Designing a minibinder against a DUF192 protein

Our target is a DUF192 domain-containing protein from a Clostridiales bacterium.

Target sequence: MKNYTNITKEGRIILENVRVAGTYFGRLRGLMMKKSFGGDGGLLLLPCRQIHTFMMKFPIDAVFLSREQEVVHIERALMPGRVTPYIKNAWSVLEAAIGFAGEYGLEVGDRLRLEGRGSPDEQ

Starting binder sequence: MEERILQVFFFLSENDDGKLILSALVSLNGKIIPPKYPSKTFDADGSEEELDEEVNEYIKDVISRLAEEYNMDASKPFDGSRVVTLFLRSN

Predicted structure:
């Protein structure tokens, strides 16, 4: 079983086929050494409160979510070679193509929903 | 200048033989300090669980060595992010 989810906002799917990375290795590997999302709609790192983009080859949008899946911080057009702030109340980070947050008008305070199968480590 | 921030950035890369290389870069108050911790090279053909154990061991080792060096408590849980941020109190 692959660990994937869709992301919805107010009942509308805004991102499909998001890969969920929950292990130390999976979170560290992330998108490093890759040229694109490779057919995935995005990457969800959990748990995660801070990221860097060293060794990445393309920019992304990064949306930081609380445990309740509320948007608590947004990094738009995060370039390679950067480090984000540590976001104390974040629980996960959603990485998506540049422009994603703007396309769906995401703002701090928005509530999102994960609609897919959870990983075994969530049981 | 009384609060010090120690950050450790963990990187995963691949060498010419297809082996994974796990590295750490340390910053003190935003300034990179010389590398003191060697990279760890391991085979990429292990199970996800085996690879996760290798990464976890390396991360814990680096953090433990830093805790000794800066006299801080390494027992606090961390979330396993790519960046470990430690706030050092200085008085």
């Amino acid at each position: 079983m692959k660990n994937y989810t869709n992301i919805t906002k107010e009942g509308r799917i805004i991102l499909e086929n998001v890969r969920v990375a929950g292990t130390y290795f999976g979170r560290l590997r992330g998108l490093m050494m890759k040229k694109s999302f490779g057919g995935d709609g995005g990457l969800l790192l959990l748990p995660c409160r801070q990221i860097h983009t060293f060794m990445m080859k393309f920019p992304i949008d990064a949306v930081f979510l609380s445990r309740e899946q509320e948007v608590v911080h947004i990094e738009r057009a995060l370039m390679p070679g950067r480090v984000t702030p540590y976001i104390k109340n974040a629980w996960s980070v959603l990485e998506a193509a540049i422009g994603f947050a703007g396309e769906y008008g995401l703002e701090v305070g928005d509530r999102l929903r994960l609609e897919g199968r959870g990983s075994p480590d969530e049981q | 200048m009384e609060e010090r921030i120690l950050q450790v950035f963990f990187f995963l890369s691949e060498n010419d033989d297809g082996k994974l290389i796990l590295s750490a870069l340390v910053s003190l108050n935003g300034k990179i300090i010389p590398p003191k911790y060697p990279s760890k090279t391991f085979d990429a053909d292990g199970s996800e669980e085996e690879l996760d154990e290798e990464v976890n061991e390396y991360i814990k080792d680096v953090i433990s060595r830093l805790a000794e060096e800066y006299n801080m408590d390494a027992s606090k849980p961390f979330d396993g992010s790519r960046v470990v941020t430690l706030f050092l109190r200085s008085n």

Every structure here is predicted, and every verdict on binding comes from scoring those predicted interfaces, with nothing measured.

We begin with a candidate carrying F9Y, F11L, S81G and R82G. On the binder's first strand, Phe9 rests against the target's His52, Phe54 and Val83, and Phe11 against its Met55. In a binder loop, Ser81 hydrogen-bonds to the backbone of target Arg49, while Arg82 engages the target's Arg27, Leu28 and His52 and forms a salt bridge with its Glu95. The modelled interaction gets stronger, and this becomes the incumbent, our best design so far. Tyr9 keeps the same partners, Leu11 adds target Phe54, and the glycines make backbone hydrogen bonds to target Gln50 and His52. Shedding side chains may let the loop settle closer, though no single mutation can take the credit.

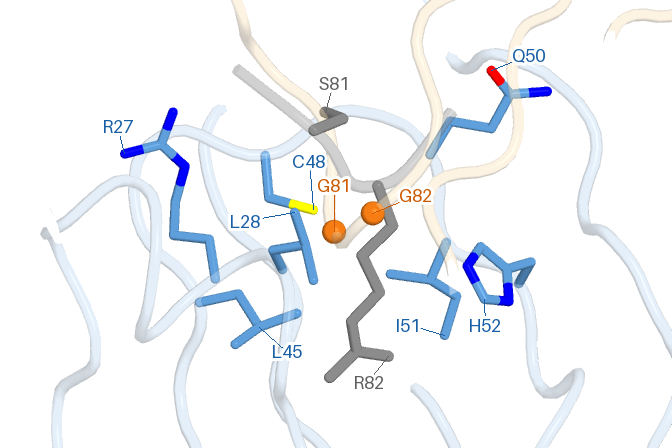
R82G and S81G, with old side chains in gray, new ones in orange and target residues, including Arg27, Gln50 and His52, in blue. Only one of the repeated predictions is pictured each time, with dashes for its possible hydrogen bonds; the text follows the consensus of the predictions, so the two can differ.

Next come P77R and D79S. Binder Pro77 has no lasting contact with the target. Asp79, in the loop, holds target Arg49 by a salt bridge and a backbone hydrogen bond, and also bonds to target Tyr86. The pair is predicted to strengthen binding, so we carry both forward. Arg77 now lies against Tyr86. Ser79 keeps the backbone link to Arg49 and adds a hydrogen bond to the backbone of target Gln50. A small polar residue plausibly fits this spot well enough to make the salt bridge dispensable.

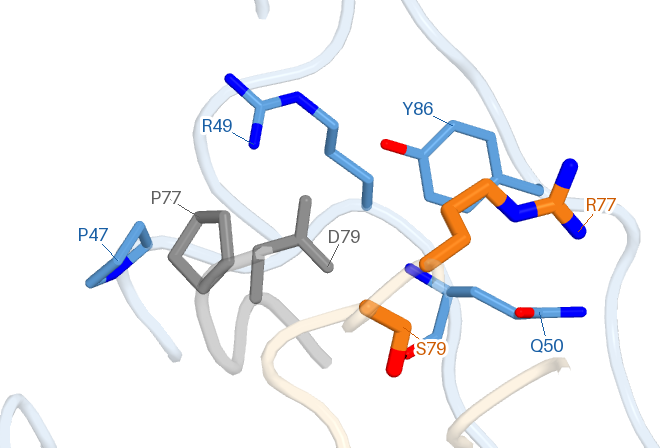
D79S and P77R beside the target's Arg49, Gln50 and Tyr86.

Now consider L12F with E48R. The binder's Leu12 sits against target Phe25, Arg29 and Met33, and Glu48, on its first helix, hydrogen-bonds to target Thr23. By the model, this candidate is far less likely to bind, and the incumbent stays. Phe12 still reaches Phe25 and Arg29, trading Met33 for Leu28 and Met32, but Arg48 loses hold of the target. Reversing a charge near the target's Arg29 is a reasonable suspect, as is the bulkier ring at 12.

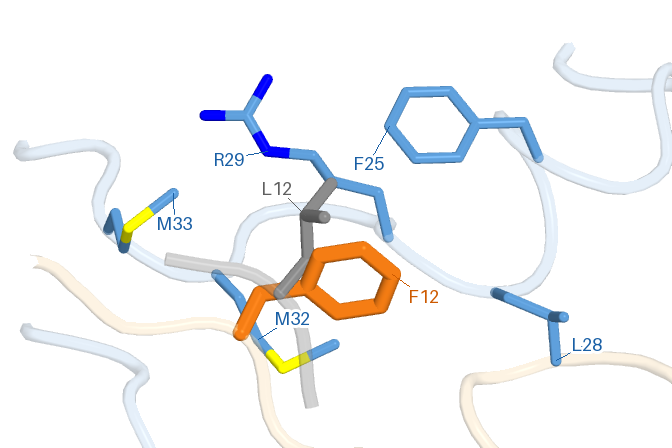
L12F among the target's Phe25, Leu28, Arg29, Met32 and Met33.

V83T is a single mutation, at a binder strand position where valine touches the target's Gln50 and His52. It is predicted to be very harmful, and we drop it. Thr83 retains Gln50 but loses His52, and nearby the binder's Ser79 loses its hydrogen bond to the Gln50 backbone. Threonine is nearly valine's shape, with a hydroxyl replacing a methyl, so the inference is that this site needs a nonpolar surface.

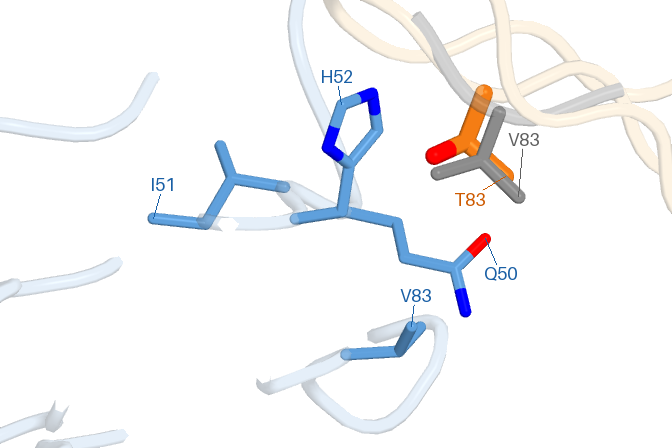
V83T with the target's Gln50, Ile51, His52 and Val83.

Another candidate combines L20G, L25M, F78I and G81Y. On the binder's second strand, Leu20 contacts target Phe25 and Leu25 contacts target Phe54. Phe78 only grazes target Tyr86, and Gly81 skims the target's Cys48, Gln50, Ile51 and His52. The modelled interaction gets much weaker, so none of these is kept. Met25 holds on to Phe54 and Ile78 meets Tyr86, but Gly20 gives up Phe25. Tyr81 lies against target Tyr24 and Arg27, while binder Ser79 loses its hydrogen bonds to Arg49 and Gln50. The large ring may be prying the loop away, with the missing leucine adding to the cost.

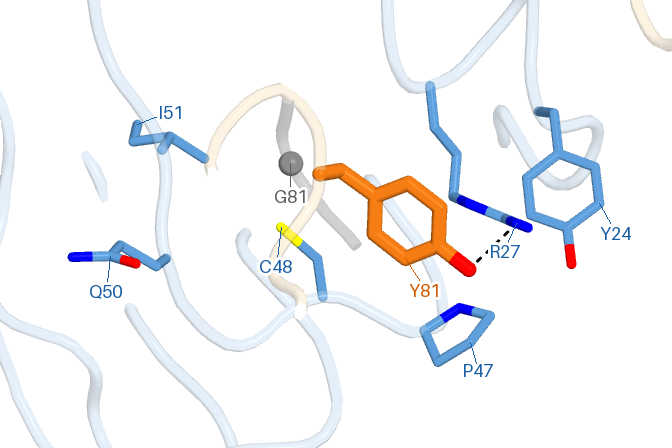
G81Y near the target's Tyr24, Arg27, Cys48 and Gln50.

What about Y9N and L25K? The binder's Tyr9 covers target His52, Phe54 and Val83, and its Leu25 shares that Phe54. Together the mutations are predicted to weaken binding sharply, and the incumbent stands. Asn9 no longer reaches the target's Val83, although both new residues still touch Phe54. Probably a short amide and a charged lysine make poor cover for this largely hydrophobic patch.

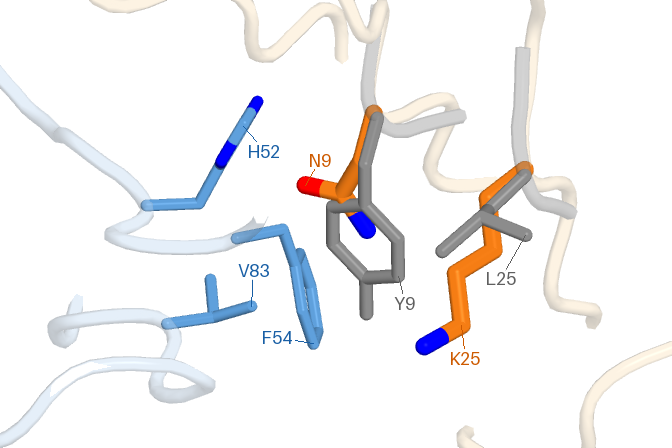
Y9N and L25K by the target's His52, Phe54 and Val83.

Staying on the binder's first strand, we have L11I and L12Y. Leu11 lies on target Phe54 and Met55, and Leu12 on target Phe25, Arg29 and Met33. The model makes this candidate less likely to bind, and it is set aside. Ile11 keeps its partners, Tyr12 exchanges Met33 for Met32, and binder Glu48 loses its hydrogen bond to target Thr23. Both aromatics tried at 12 appear in losing candidates, which suggests leucine fits better, though neither was tested alone.

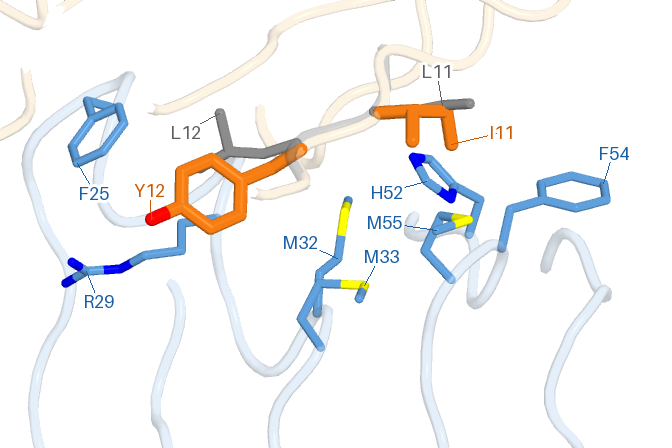
L12Y and L11I with the target's Phe25, Arg29, Met32, Phe54 and Met55.

F78D takes us back to the binder phenylalanine that only grazes target Tyr86. This mutation is predicted to be helpful, and it joins the incumbent. Asp78 contacts the target's Tyr24 and hydrogen-bonds to it, while binder Leu12, Glu48 and Asp52 gain contacts on the same target helix. It seems that an underused ring has given way to a polar group with a specific partner.

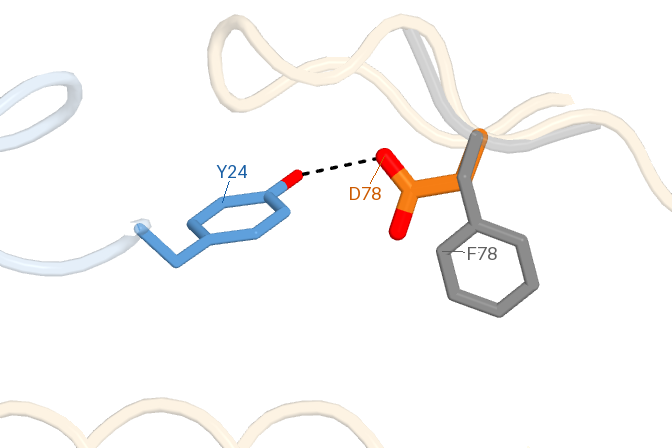
F78D next to the target's Tyr24.

E3K reverses a charge near the start of the binder, where Glu3 makes no regular contact with the target. It is predicted to be harmless but brings no gain, so we keep the incumbent. Lys3 also stays clear of the target, which presumably explains the indifference.

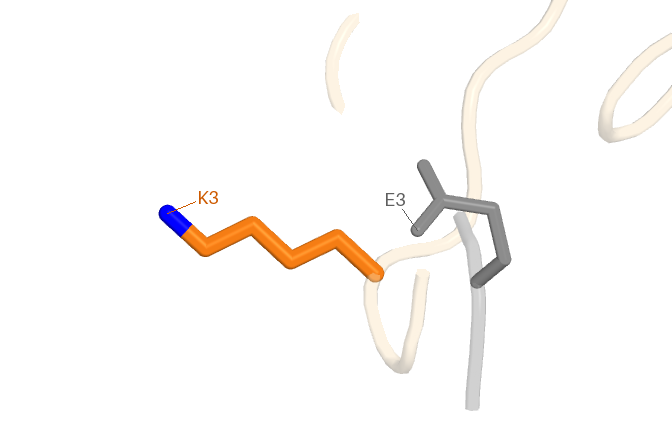
E3K, with no target residue close enough to be drawn.

On the binder's first helix, we now take E48D and D52A. Glu48 hydrogen-bonds to target Thr23, touches Phe25 and forms a salt bridge with Arg29. Asp52 contacts Thr23 and Phe25 and hydrogen-bonds to the backbone of target Tyr24 and Phe25. Predicted binding weakens, and both acids stay as they were. Asp48 and Ala52 merely brush the target. The start of a helix exposes backbone NH groups that a carboxylate can cap, which alanine cannot do, and aspartate at 48 is probably too short to reach Arg29 well.

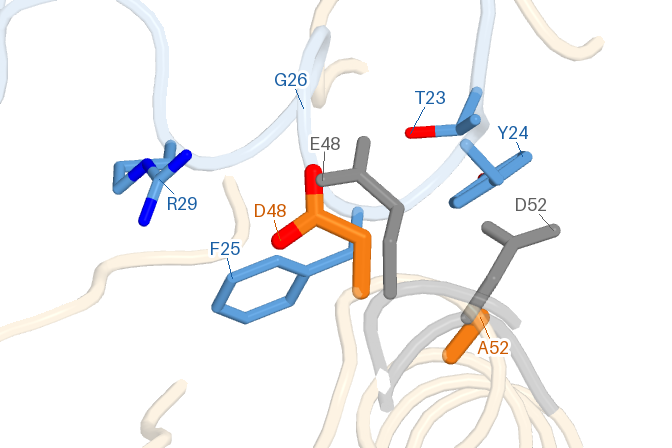
E48D and D52A facing the target's Thr23, Tyr24, Phe25 and Arg29.

Then we have L51K and S75P. The binder's Leu51, on that same helix, leans on target Phe25, whereas Ser75 sits in a loop without a regular target partner. This candidate is more likely to bind, by the model, and becomes the incumbent. Lys51 still touches Phe25, though it brings a positive charge near target Arg29. Pro75 stays off the target, and binder Val83 gains target Ile51. These contacts hardly explain the gain; proline may stiffen its loop, but that is a guess.

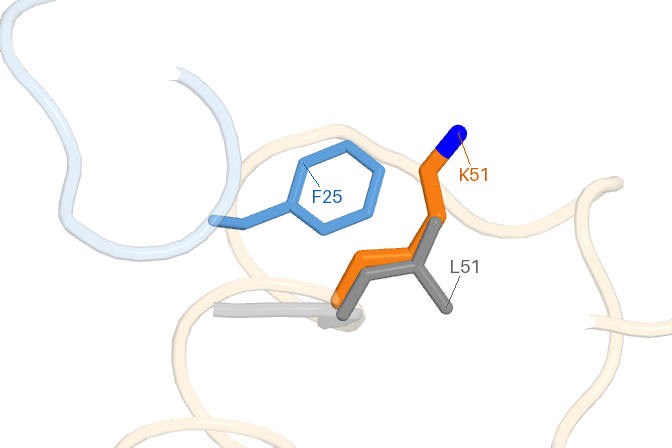
L51K beside the target's Phe25.

N56K changes a binder helix residue that only brushes target Tyr24. The modelled interaction gets weaker, and we leave it out. Lys56 makes fuller contact with Tyr24, but binder Gly82 loses the backbone hydrogen bond it has been making to that residue, and binder Asp52 loses its side-on contact with target Phe25. The longer chain may disturb its neighbours' arrangement.

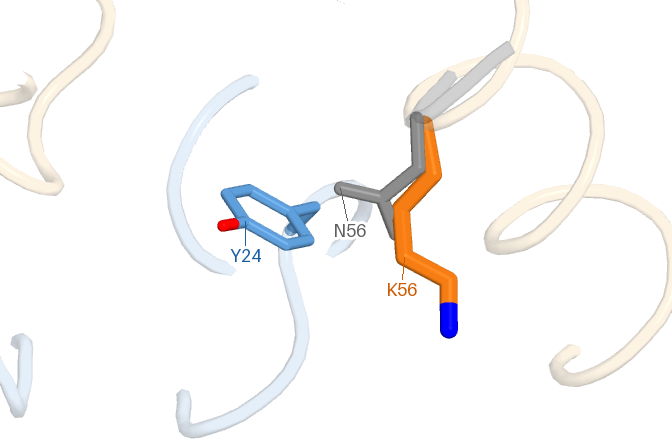
N56K and the target's Tyr24.

Now take I59Y and V84L. The binder's Ile59 rests on target Tyr24, which its Val84 only just reaches. The pair is predicted to be harmful and is not retained. Tyr59 touches Tyr24 and also target Leu28, Leu84 has no lasting contact, and binder Asp78 loses both its contact and its hydrogen bond with Tyr24. Added bulk may be displacing a useful polar interaction.

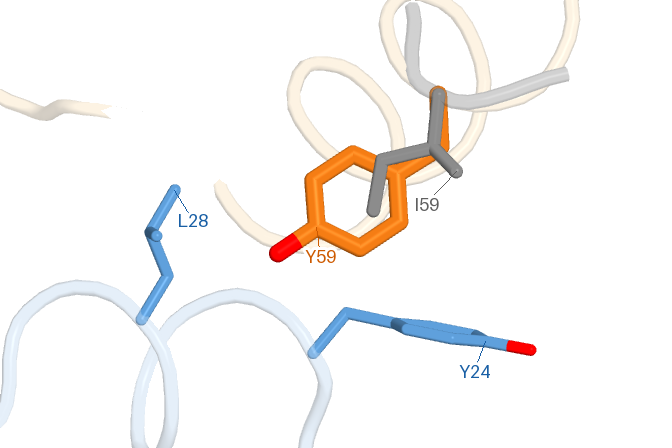
I59Y with the target's Tyr24 and Leu28.

The next candidate brings L11Y, E14N, G80N and G82A. Binder Leu11 contacts target Phe54 and Met55, and Glu14 grazes target Lys34. In the loop, Gly80 and Gly82 make backbone hydrogen bonds to target Arg27 and Tyr24 respectively. By the model, binding becomes much less likely, and the incumbent remains. Tyr11 trades Phe54 for target Met32, and Asn14 meets Met33. Asn80 keeps Arg27 and adds Cys48 and Gln50, while Ala82 touches Leu28. Yet the hydrogen bonds to Tyr24 from binder positions 78 and 82 are gone. The loop may need glycine's small size and flexibility, although the strand mutations could share the blame.

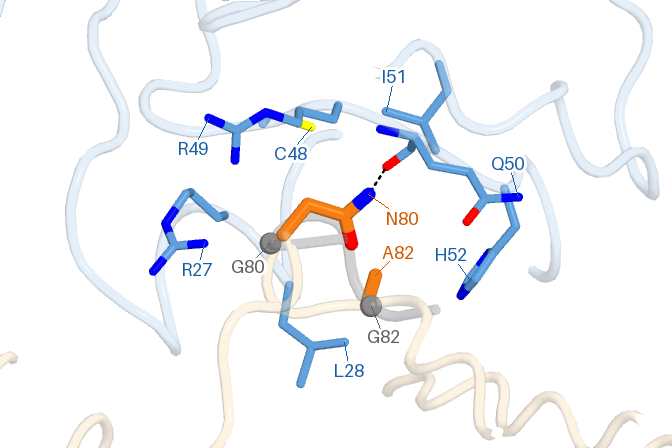
G80N and G82A among the target's Arg27, Leu28, Cys48 and Gln50.

I21V and I32L are conservative mutations at a binder strand position and a loop position, neither in steady touch with the target. They are predicted to weaken binding, so both isoleucines stay. The replacements make no target contacts either, leaving the result unexplained by the interface. An effect on the binder's own packing is possible.

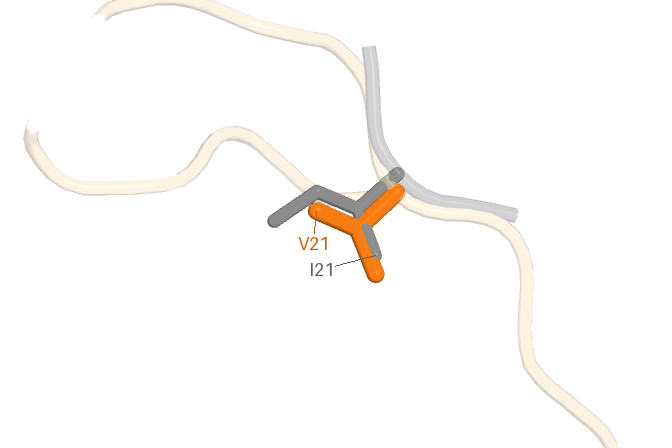
I21V, with no target residue near enough to appear.

N56K returns, now with N71D. Binder Asn56 brushes target Tyr24, and Asn71 lies in a loop with no regular target contact. Predicted binding is about unchanged, and the incumbent holds. Lys56 again meets Tyr24 at the expense of binder Gly82's hydrogen bond, while Asp71 stays off the target. Since N56K alone was unfavorable, N71D may compensate, perhaps by restoring the net charge, but the contacts do not show how.

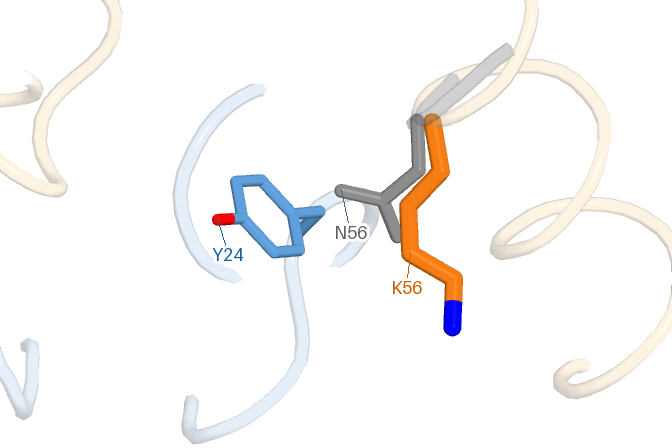
N56K alongside the target's Tyr24.

The best design overall therefore carries F9Y, F11L, L51K, S75P, P77R, F78D, D79S, S81G and R82G. It has a confidently predicted interface and, by the model, is far more likely to bind than the starting design.

Final binder sequence: MEERILQVYFLLSENDDGKLILSALVSLNGKIIPPKYPSKTFDADGSEEEKDEEVNEYIKDVISRLAEEYNMDAPKRDSGGGVVTLFLRSN

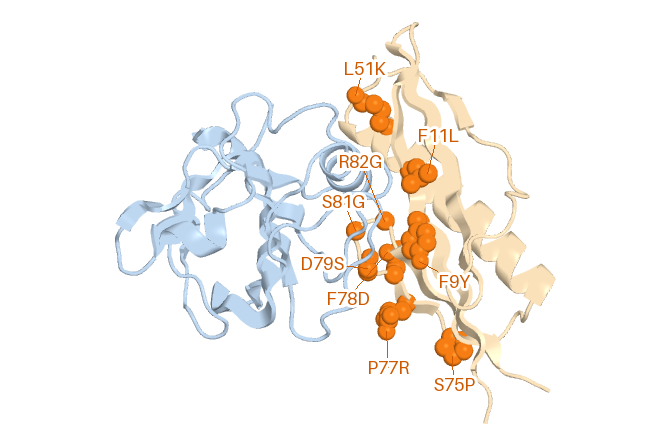
The whole final complex, with the target in pale blue, the binder in pale orange and side chains that differ from the start as orange spheres.

So what does this target want? Around its His52, Phe54 and Met55, the predictions favor hydrophobic cover: an aromatic at binder position 9, leucines at 11 and 25, and valine at 83, where even threonine is costly. Binder Phe10 adds a backbone hydrogen bond to His52.

At the target helix bearing Tyr24, Phe25 and Arg29, they favor moderately sized aliphatic residues at binder positions 12, 20, 55 and 59, together with well-placed acids. Glu48 pairs with Arg29, Asp52 caps the helix, and Asp78 hydrogen-bonds to Tyr24.

Along the target's Arg27, Arg49 and Gln50, they favor a compact binder loop, with serine at 79 and glycines from 80 to 82, and Arg77 next to it against target Tyr86. The predictions lean against enlarging those glycines, putting polar groups on the hydrophobic patch, removing the acids or crowding Tyr24. Much of this rests on mutations made together, so the clearest single-position preferences in the model are valine over threonine at 83 and aspartate over phenylalanine at 78.